# How a nanobody loop reads the edge of filamin

The starting design is a nanobody that lays its CDR3 loop along a strand of its target, a piece of the actin-crosslinking protein filamin from Pancrustacea.

Target sequence: MKVYDVTAIKVKNVNNGTVGKPVVFLVETSQAGPGNLEVTVNGGRVPTSAQAQGQHTYAISFTPREAQNHTVELRFNGQDVPGSPFTCKHPFEC

Starting nanobody: QVQLQESGGGLVQAGGSLRLSCAASGSDFSYDLMGWYRQAPGKEREFVATISSDGSTNYADSVKGRFTISRDNAKNTVYLQMNSLKPEDTAVYYCAVQEFSGGRISNGPQYWGQGTQVTVSS

Residues are numbered sequentially along each chain, not by an antibody scheme. Nothing here is measured in a lab: both the structures and the effect of each mutation are computed predictions.

The nanobody's Gly103, Ile105 and Asn107 pair backbone to backbone with the target's Val39, Leu37 and Gly35. Its Arg104 forms a salt bridge with target Glu38, while Phe100 and Ile105 rest on target Ala50 and Gln98 hydrogen-bonds to target Tyr58. Outside CDR3, Leu33 and Asn58 meet target Ala52. Every mutation below is in the nanobody.

## The paired strand and its flanks

What happens with Ser52 to Thr and Ile105 to Phe? The pair is computed to be favorable and becomes the working design. Phe105 keeps the backbone bond to target Leu37 and extends its packing from the target's Ala50 and Tyr58 to Leu37 and Ile60. Position 52 makes no lasting contact either way, so the larger ring on this hydrophobic patch is the likelier cause, though it is not tested alone.

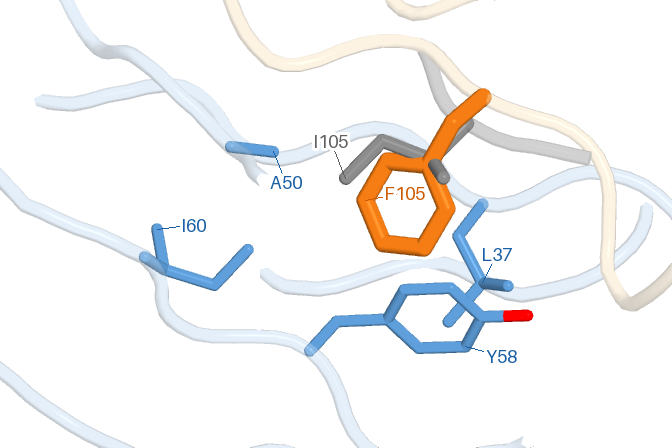
Ile105 to Phe, old side chain gray and new one orange, with the target's Leu37, Ala50, Tyr58 and Ile60 in blue. Throughout, dashed lines are the polar contacts of just the one model drawn; the text goes by what most predictions agree on, which may be fewer bonds.

How about Leu33 to Val, Gly102 to Glu and Gly103 to Arg? Together they are expected to reduce affinity. The shorter Val33 only grazes target Ala52. Glu102 and Arg103 reach the target's Pro47 and Thr40, but position 102 loses its backbone bond to target Ala50, and Arg104 loses its salt bridge. The new contacts apparently do not repay those losses.

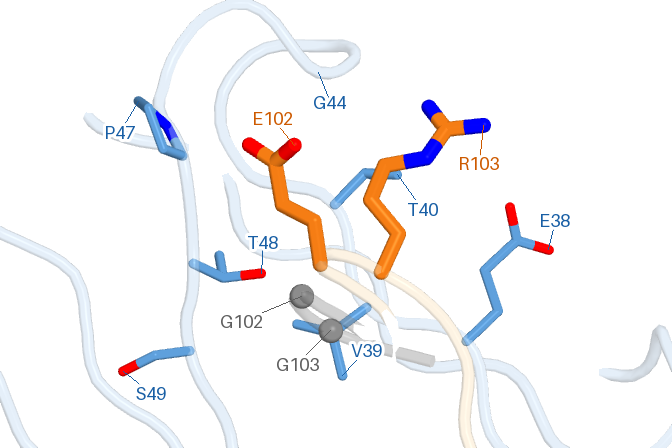
Gly103 to Arg and Gly102 to Glu near target Glu38, Val39, Thr40, Pro47 and Thr48.

What if Leu33 goes to Phe and Phe100 to Leu? Predicted affinity holds about level, and the working design stays. Phe33 spreads from target Ala52 to Gly54 and Gln55, while Leu100 keeps the old ring's contacts with target Ala50, Gln51 and Tyr58 and adds Ala52. Position 100 seems not to need an aromatic.

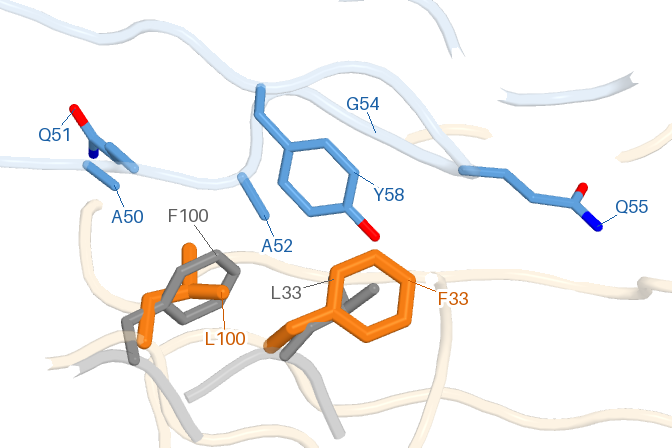
Phe100 to Leu and Leu33 to Phe beside target Ala50, Ala52, Gln55 and Tyr58.

Where do Asn107 to Asp and Gly108 to Met lead? They are predicted to destabilize the complex severely, leaving no reliable binding pose. In the working design, Asn107 hydrogen-bonds to the target's Thr29, Gly33 and His56, and the Gly108 backbone bonds to target Tyr58. A new charge or new bulk could disturb this corner, and the round cannot say which.

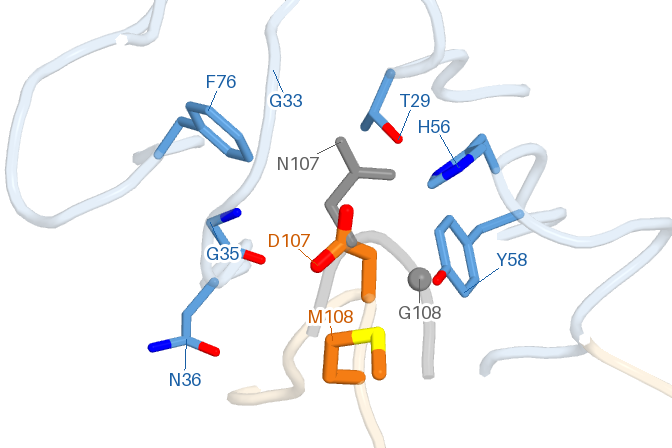
Asn107 to Asp and Gly108 to Met with target Thr29, Gly33, His56 and Tyr58.

## The hydrophobic patch and the turn beside it

What do Phe100 to Thr, Phe105 to Tyr and Asn107 to Glu do? The trio is computed to be strongly unfavorable, and no convincing complex forms. Two hydroxyls arrive at the patch around target Ala50, where burying them may be costly, and Glu107 may be too long for the hydrogen bonds Asn made.

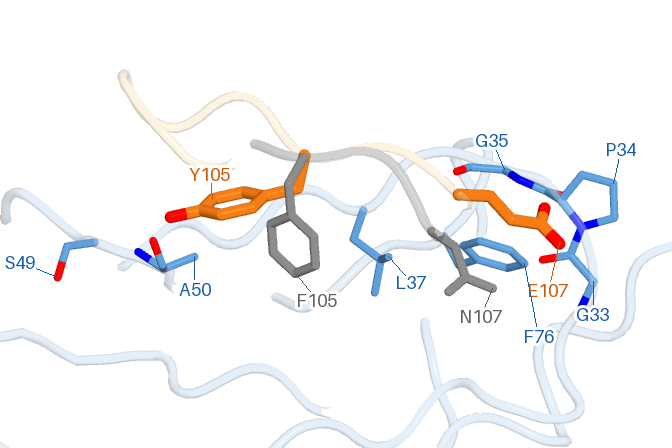
Asn107 to Glu and Phe105 to Tyr, laid onto the earlier pose near target Gly35, Leu37, Ala50 and Phe76.

And Phe100 to Ile, Phe105 to Ser and Ser106 to Tyr? Expected affinity falls sharply, with no dependable pose. Ser106 only brushed the target, whereas Phe105 covered its Leu37, Ala50, Tyr58 and Ile60. A small polar serine cannot replace that cover, which makes it the leading suspect.

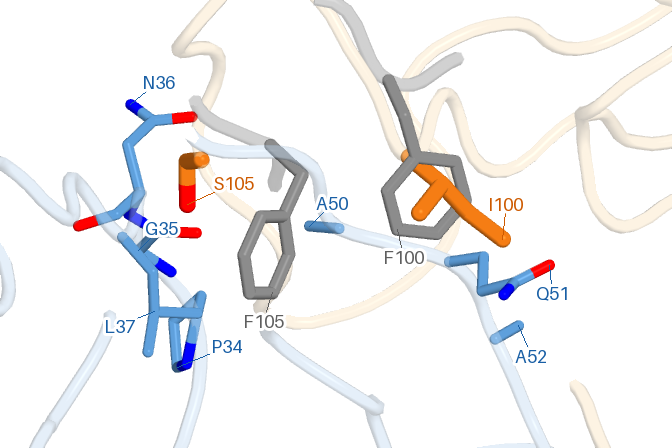
Phe100 to Ile and Phe105 to Ser, placed on the earlier pose by target Leu37, Ala50 and Gln51.

Do Thr52 to Met and Gly102 to Trp matter? They are computed to be about neutral and are not kept. Met52 reaches target Gln51, and the nanobody's Trp112 picks up target Gln55. Trp102, however, gives up the backbone bond to target Ala50 and finds no steady partner. Gains and losses may cancel.

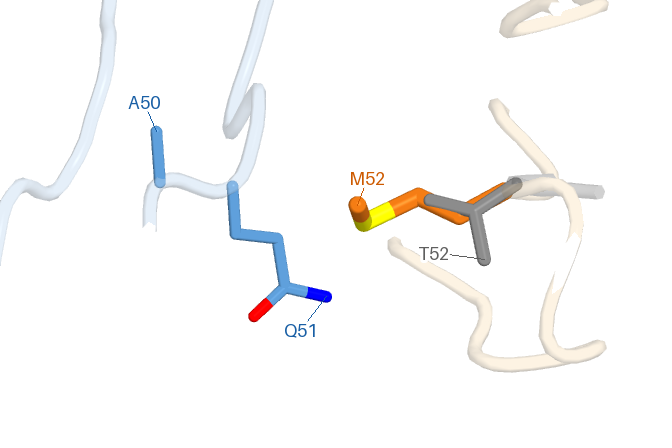
Thr52 to Met near target Ala50 and Gln51, with the old binder laid onto the new pose.

What comes of Leu33 to Lys and Gly102 to Ser? A large destabilization is predicted, and the nanobody finds no clear seat. Since position 102 has just accepted tryptophan, suspicion falls on Lys33, which puts a charge where leucine lay against the methyl group of target Ala52.

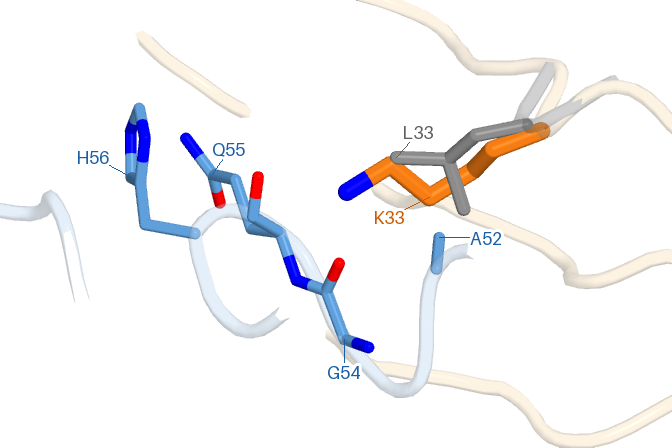
Leu33 to Lys, set on the earlier pose beside target Ala52, Gly54, Gln55 and His56.

How does the design take Leu33 to Ile, Gln98 to Tyr and Gly108 to Ala? This set is expected to reduce affinity greatly, and its pose is unreliable. Gln98 and the Gly108 backbone both hydrogen-bonded to target Tyr58, so two partners of one residue change together. Crowding there is plausible, though the branching of Ile33 could also contribute.

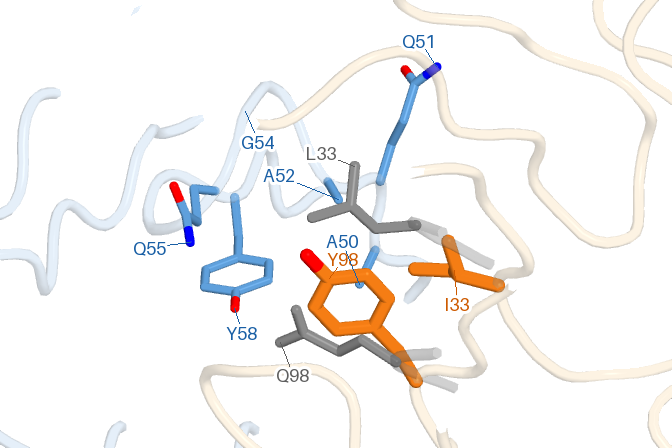
Gln98 to Tyr and Leu33 to Ile near target Ala52, Gln55 and Tyr58.

What about Phe100 to Leu with Gly102 to Arg? The computed stability hardly moves, so the working design stands. Leu100 again covers the target's Ala50, Gln51, Ala52 and Tyr58. Arg102, like tryptophan before it, loses the backbone bond to target Ala50 and holds nothing else, suggesting that this bond is dispensable.

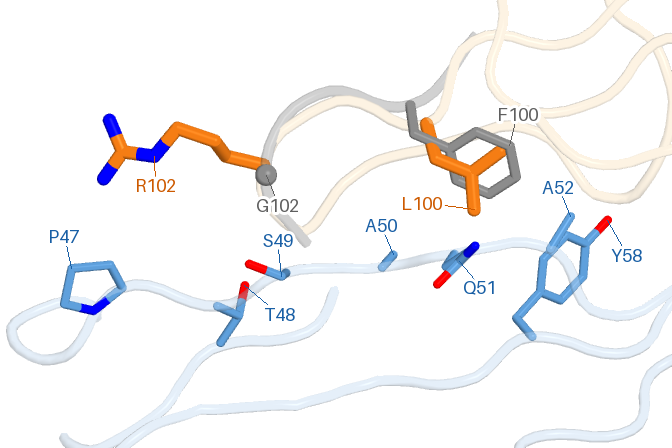
Phe100 to Leu and Gly102 to Arg alongside target Thr48, Ala50, Ala52 and Tyr58.

What follows from Thr52 to Trp and Arg104 to Asn? The change is computed to be highly unfavorable, with no trustworthy pose. Asparagine is shorter and uncharged, so it cannot reproduce Arg104's salt bridge to target Glu38. Thr52 had no steady contact to lose, but tryptophan may be too bulky there.

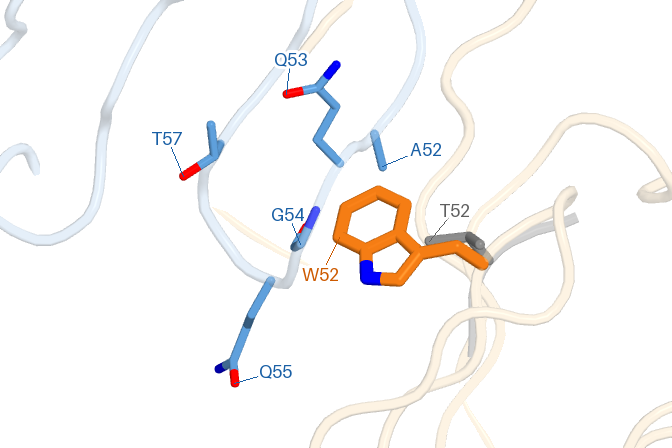
Thr52 to Trp, overlaid on the earlier pose near target Ala52, Gln53 and Gly54.

How do Leu33 to Phe and Gly103 to Ser fare? Affinity is expected to stay much the same, and neither is carried forward. Phe33 lies on the target's Ala50 and Ala52. Ser103 drops a backbone bond to target Thr48 but preserves the pairing with Val39, so a small side chain seems to fit.

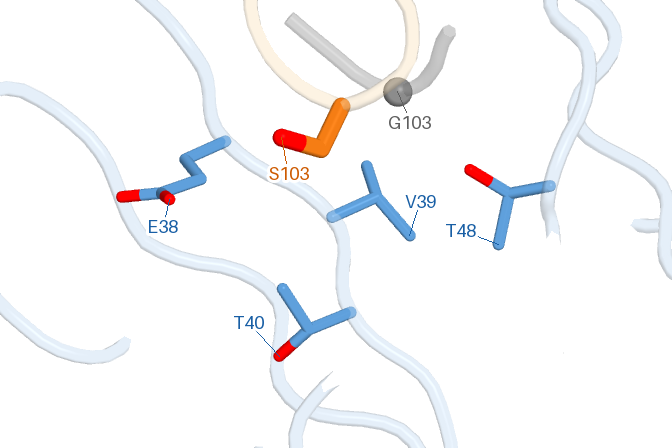
Gly103 to Ser with target Glu38, Val39, Thr40 and Thr48.

## Around the target's Tyr58 and Gly35

What is the effect of Thr52 to Ser, Gln98 to Arg and Phe105 to Ile? They are predicted to destabilize the complex heavily, and no firm pose remains. Two of these simply restore the starting residues, making this the starting design plus Arg98. Because that design did dock, the comparison points to the long, charged arginine as a poor substitute for Gln98 against target Tyr58.

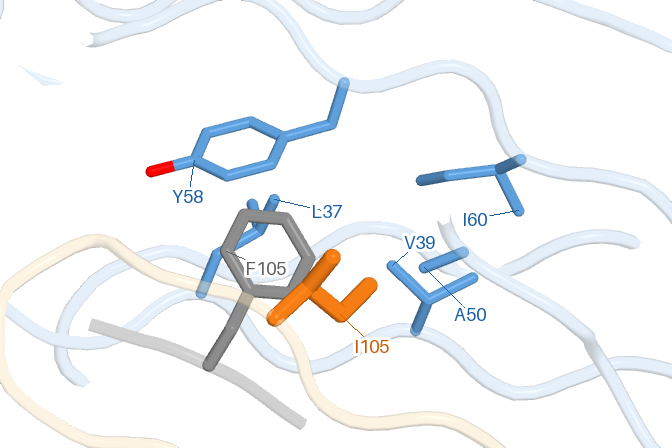
Phe105 to Ile among target Leu37, Val39, Ala50, Tyr58 and Ile60.

What of Asn58 to Asp, Gly103 to Leu and Ser106 to Val? A steep loss of affinity is expected, with no credible pose. The nanobody's Asn58 and Ser106 made only glancing contacts, while Gly103 bonded to the target's Val39 and Thr48. Leucine may strain that pairing, but arginine kept the Val39 bond earlier, so bulk alone is an incomplete explanation.

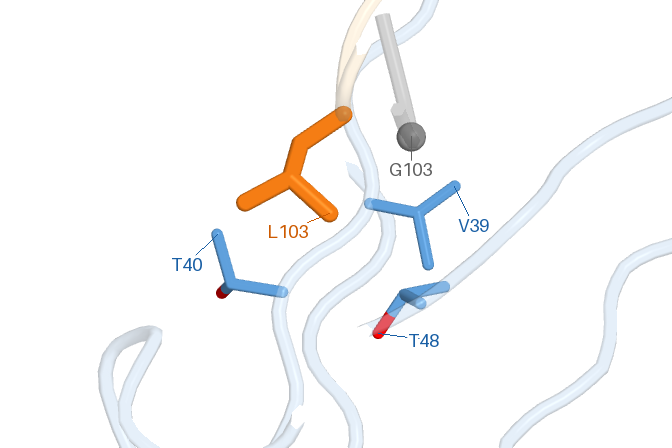
Gly103 to Leu next to target Val39, Thr40 and Thr48.

How do Leu33 to Tyr and Phe100 to His compare with the working design? They are computed to be unfavorable. Tyr33 still rests on target Ala52, but His100 keeps none of phenylalanine's packing, and Gln98 loses its hydrogen bond to target Tyr58. The more polar ring probably suits this patch poorly.

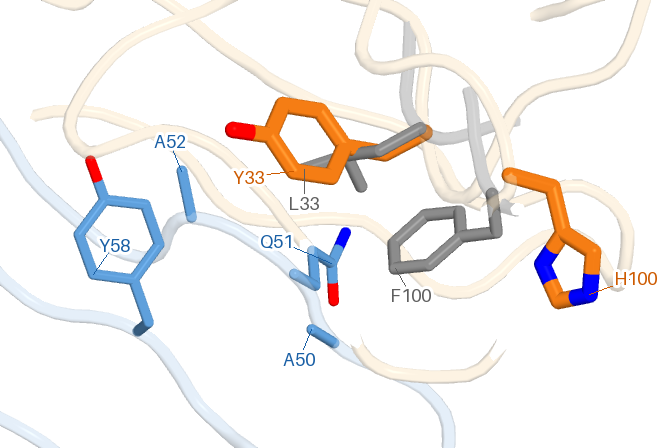
Leu33 to Tyr and Phe100 to His by target Ala50, Ala52 and Tyr58, with the old binder laid onto the new pose.

What happens with Phe100 to Ile, Gly102 to Thr and Ser106 to Asn? The predicted effect is negligible, and the working design is unchanged. Ile100 packs against the target's Ala50, Ala52 and Tyr58, another aliphatic standing in for the ring. Thr102 only skims target Thr48, and Asn106, like serine, scarcely meets target Gly35 and Asn36.

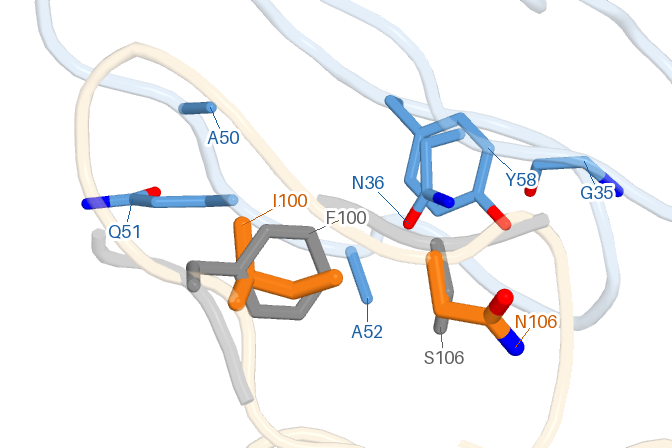
Phe100 to Ile and Ser106 to Asn with target Gly35, Asn36, Ala50 and Tyr58.

Where do Phe100 to Val, Ser106 to Trp and Asn107 to Asp take the design? They are expected to enhance affinity greatly, and all three enter the working design. Val100 retains the target's Ala50, Gln51 and Tyr58. Trp106 turns a glancing contact into broad packing on target Pro34, Gly35 and Asn36, with a backbone hydrogen bond to Asn36. Asp107 gives up the bonds to the backbone of target Thr29 and Gly33, but its carboxylate, a good acceptor, engages target Thr29, His56 and Tyr58.

These gains seem to outweigh the loss of Phe105's contact with target Ile60 and Gly108's bond to target Tyr58. No mutation can claim the credit alone, but Asp107 is evidently acceptable, which shifts suspicion in its earlier round toward Met108.

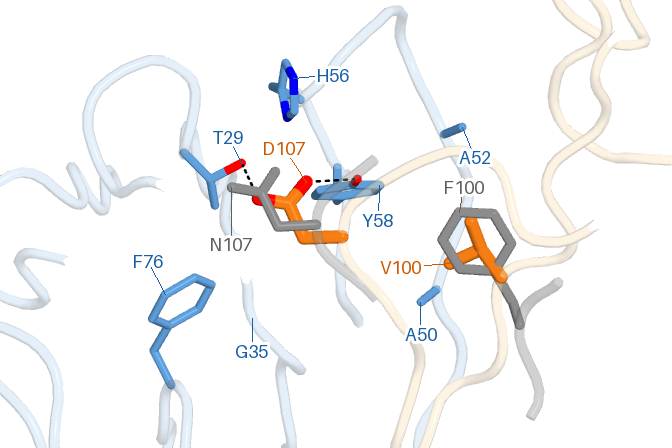
Asn107 to Asp and Phe100 to Val with target Thr29, Ala50, His56, Tyr58 and Phe76.

What do Gln98 to Tyr and Ser101 to His bring? The pair is predicted to destabilize the complex drastically, with no settled pose, and is dropped. Ser101 hardly met target Ala50, whereas Gln98 hydrogen-bonded to target Tyr58. Every replacement of Gln98 has accompanied a large predicted loss, although His101 may share the blame here.

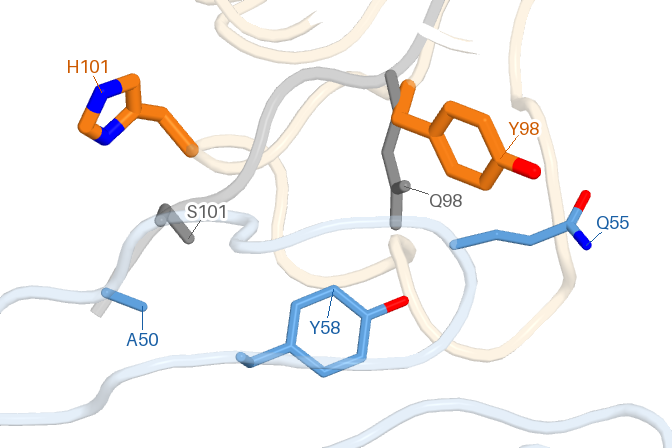
Gln98 to Tyr and Ser101 to His, laid onto the earlier pose near target Ala50, Gln55 and Tyr58.

## The interface as a whole

The best design carries Thr52, Val100, Phe105, Trp106 and Asp107. It is computed to be far more favorable than the start, with a confidently predicted interface.

Final nanobody: QVQLQESGGGLVQAGGSLRLSCAASGSDFSYDLMGWYRQAPGKEREFVATITSDGSTNYADSVKGRFTISRDNAKNTVYLQMNSLKPEDTAVYYCAVQEVSGGRFWDGPQYWGQGTQVTVSS

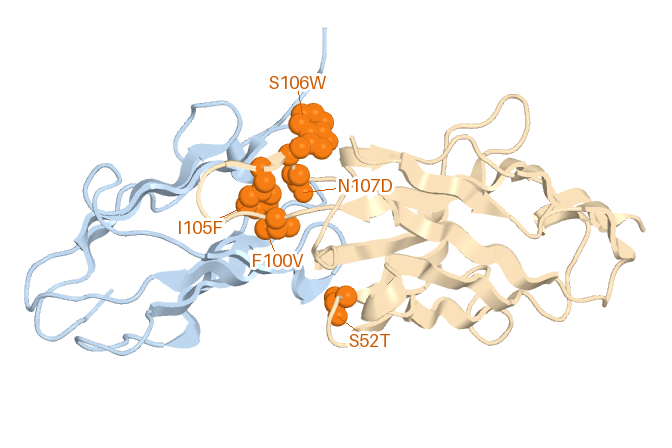
The final complex, with the target pale blue, the nanobody pale orange and side chains that differ from the start as orange spheres.

The predictions favor a CDR3 that pairs through positions 103, 105 and 107 with the target's Val39, Leu37 and Gly35. On that frame, they favor Phe105 against target Leu37 and Tyr58, a nonpolar side chain at 100 over target Ala50, and Trp106 across target Pro34 to Asn36. Polar contacts come from Gln98 facing target Tyr58 and a short acceptor, Asp107, among target Thr29, His56 and Tyr58. Arg104 is worth keeping beside target Glu38, even though it ends up packing there without a salt bridge.

Leucine or phenylalanine suits position 33, and position 102 accepts varied side chains with no predicted gain. Because mutations came in groups, the warnings are inferences: avoid polar replacements at 100 and 105, a charge at 33, large residues at 103, and the loss of Gln98 or Gly108.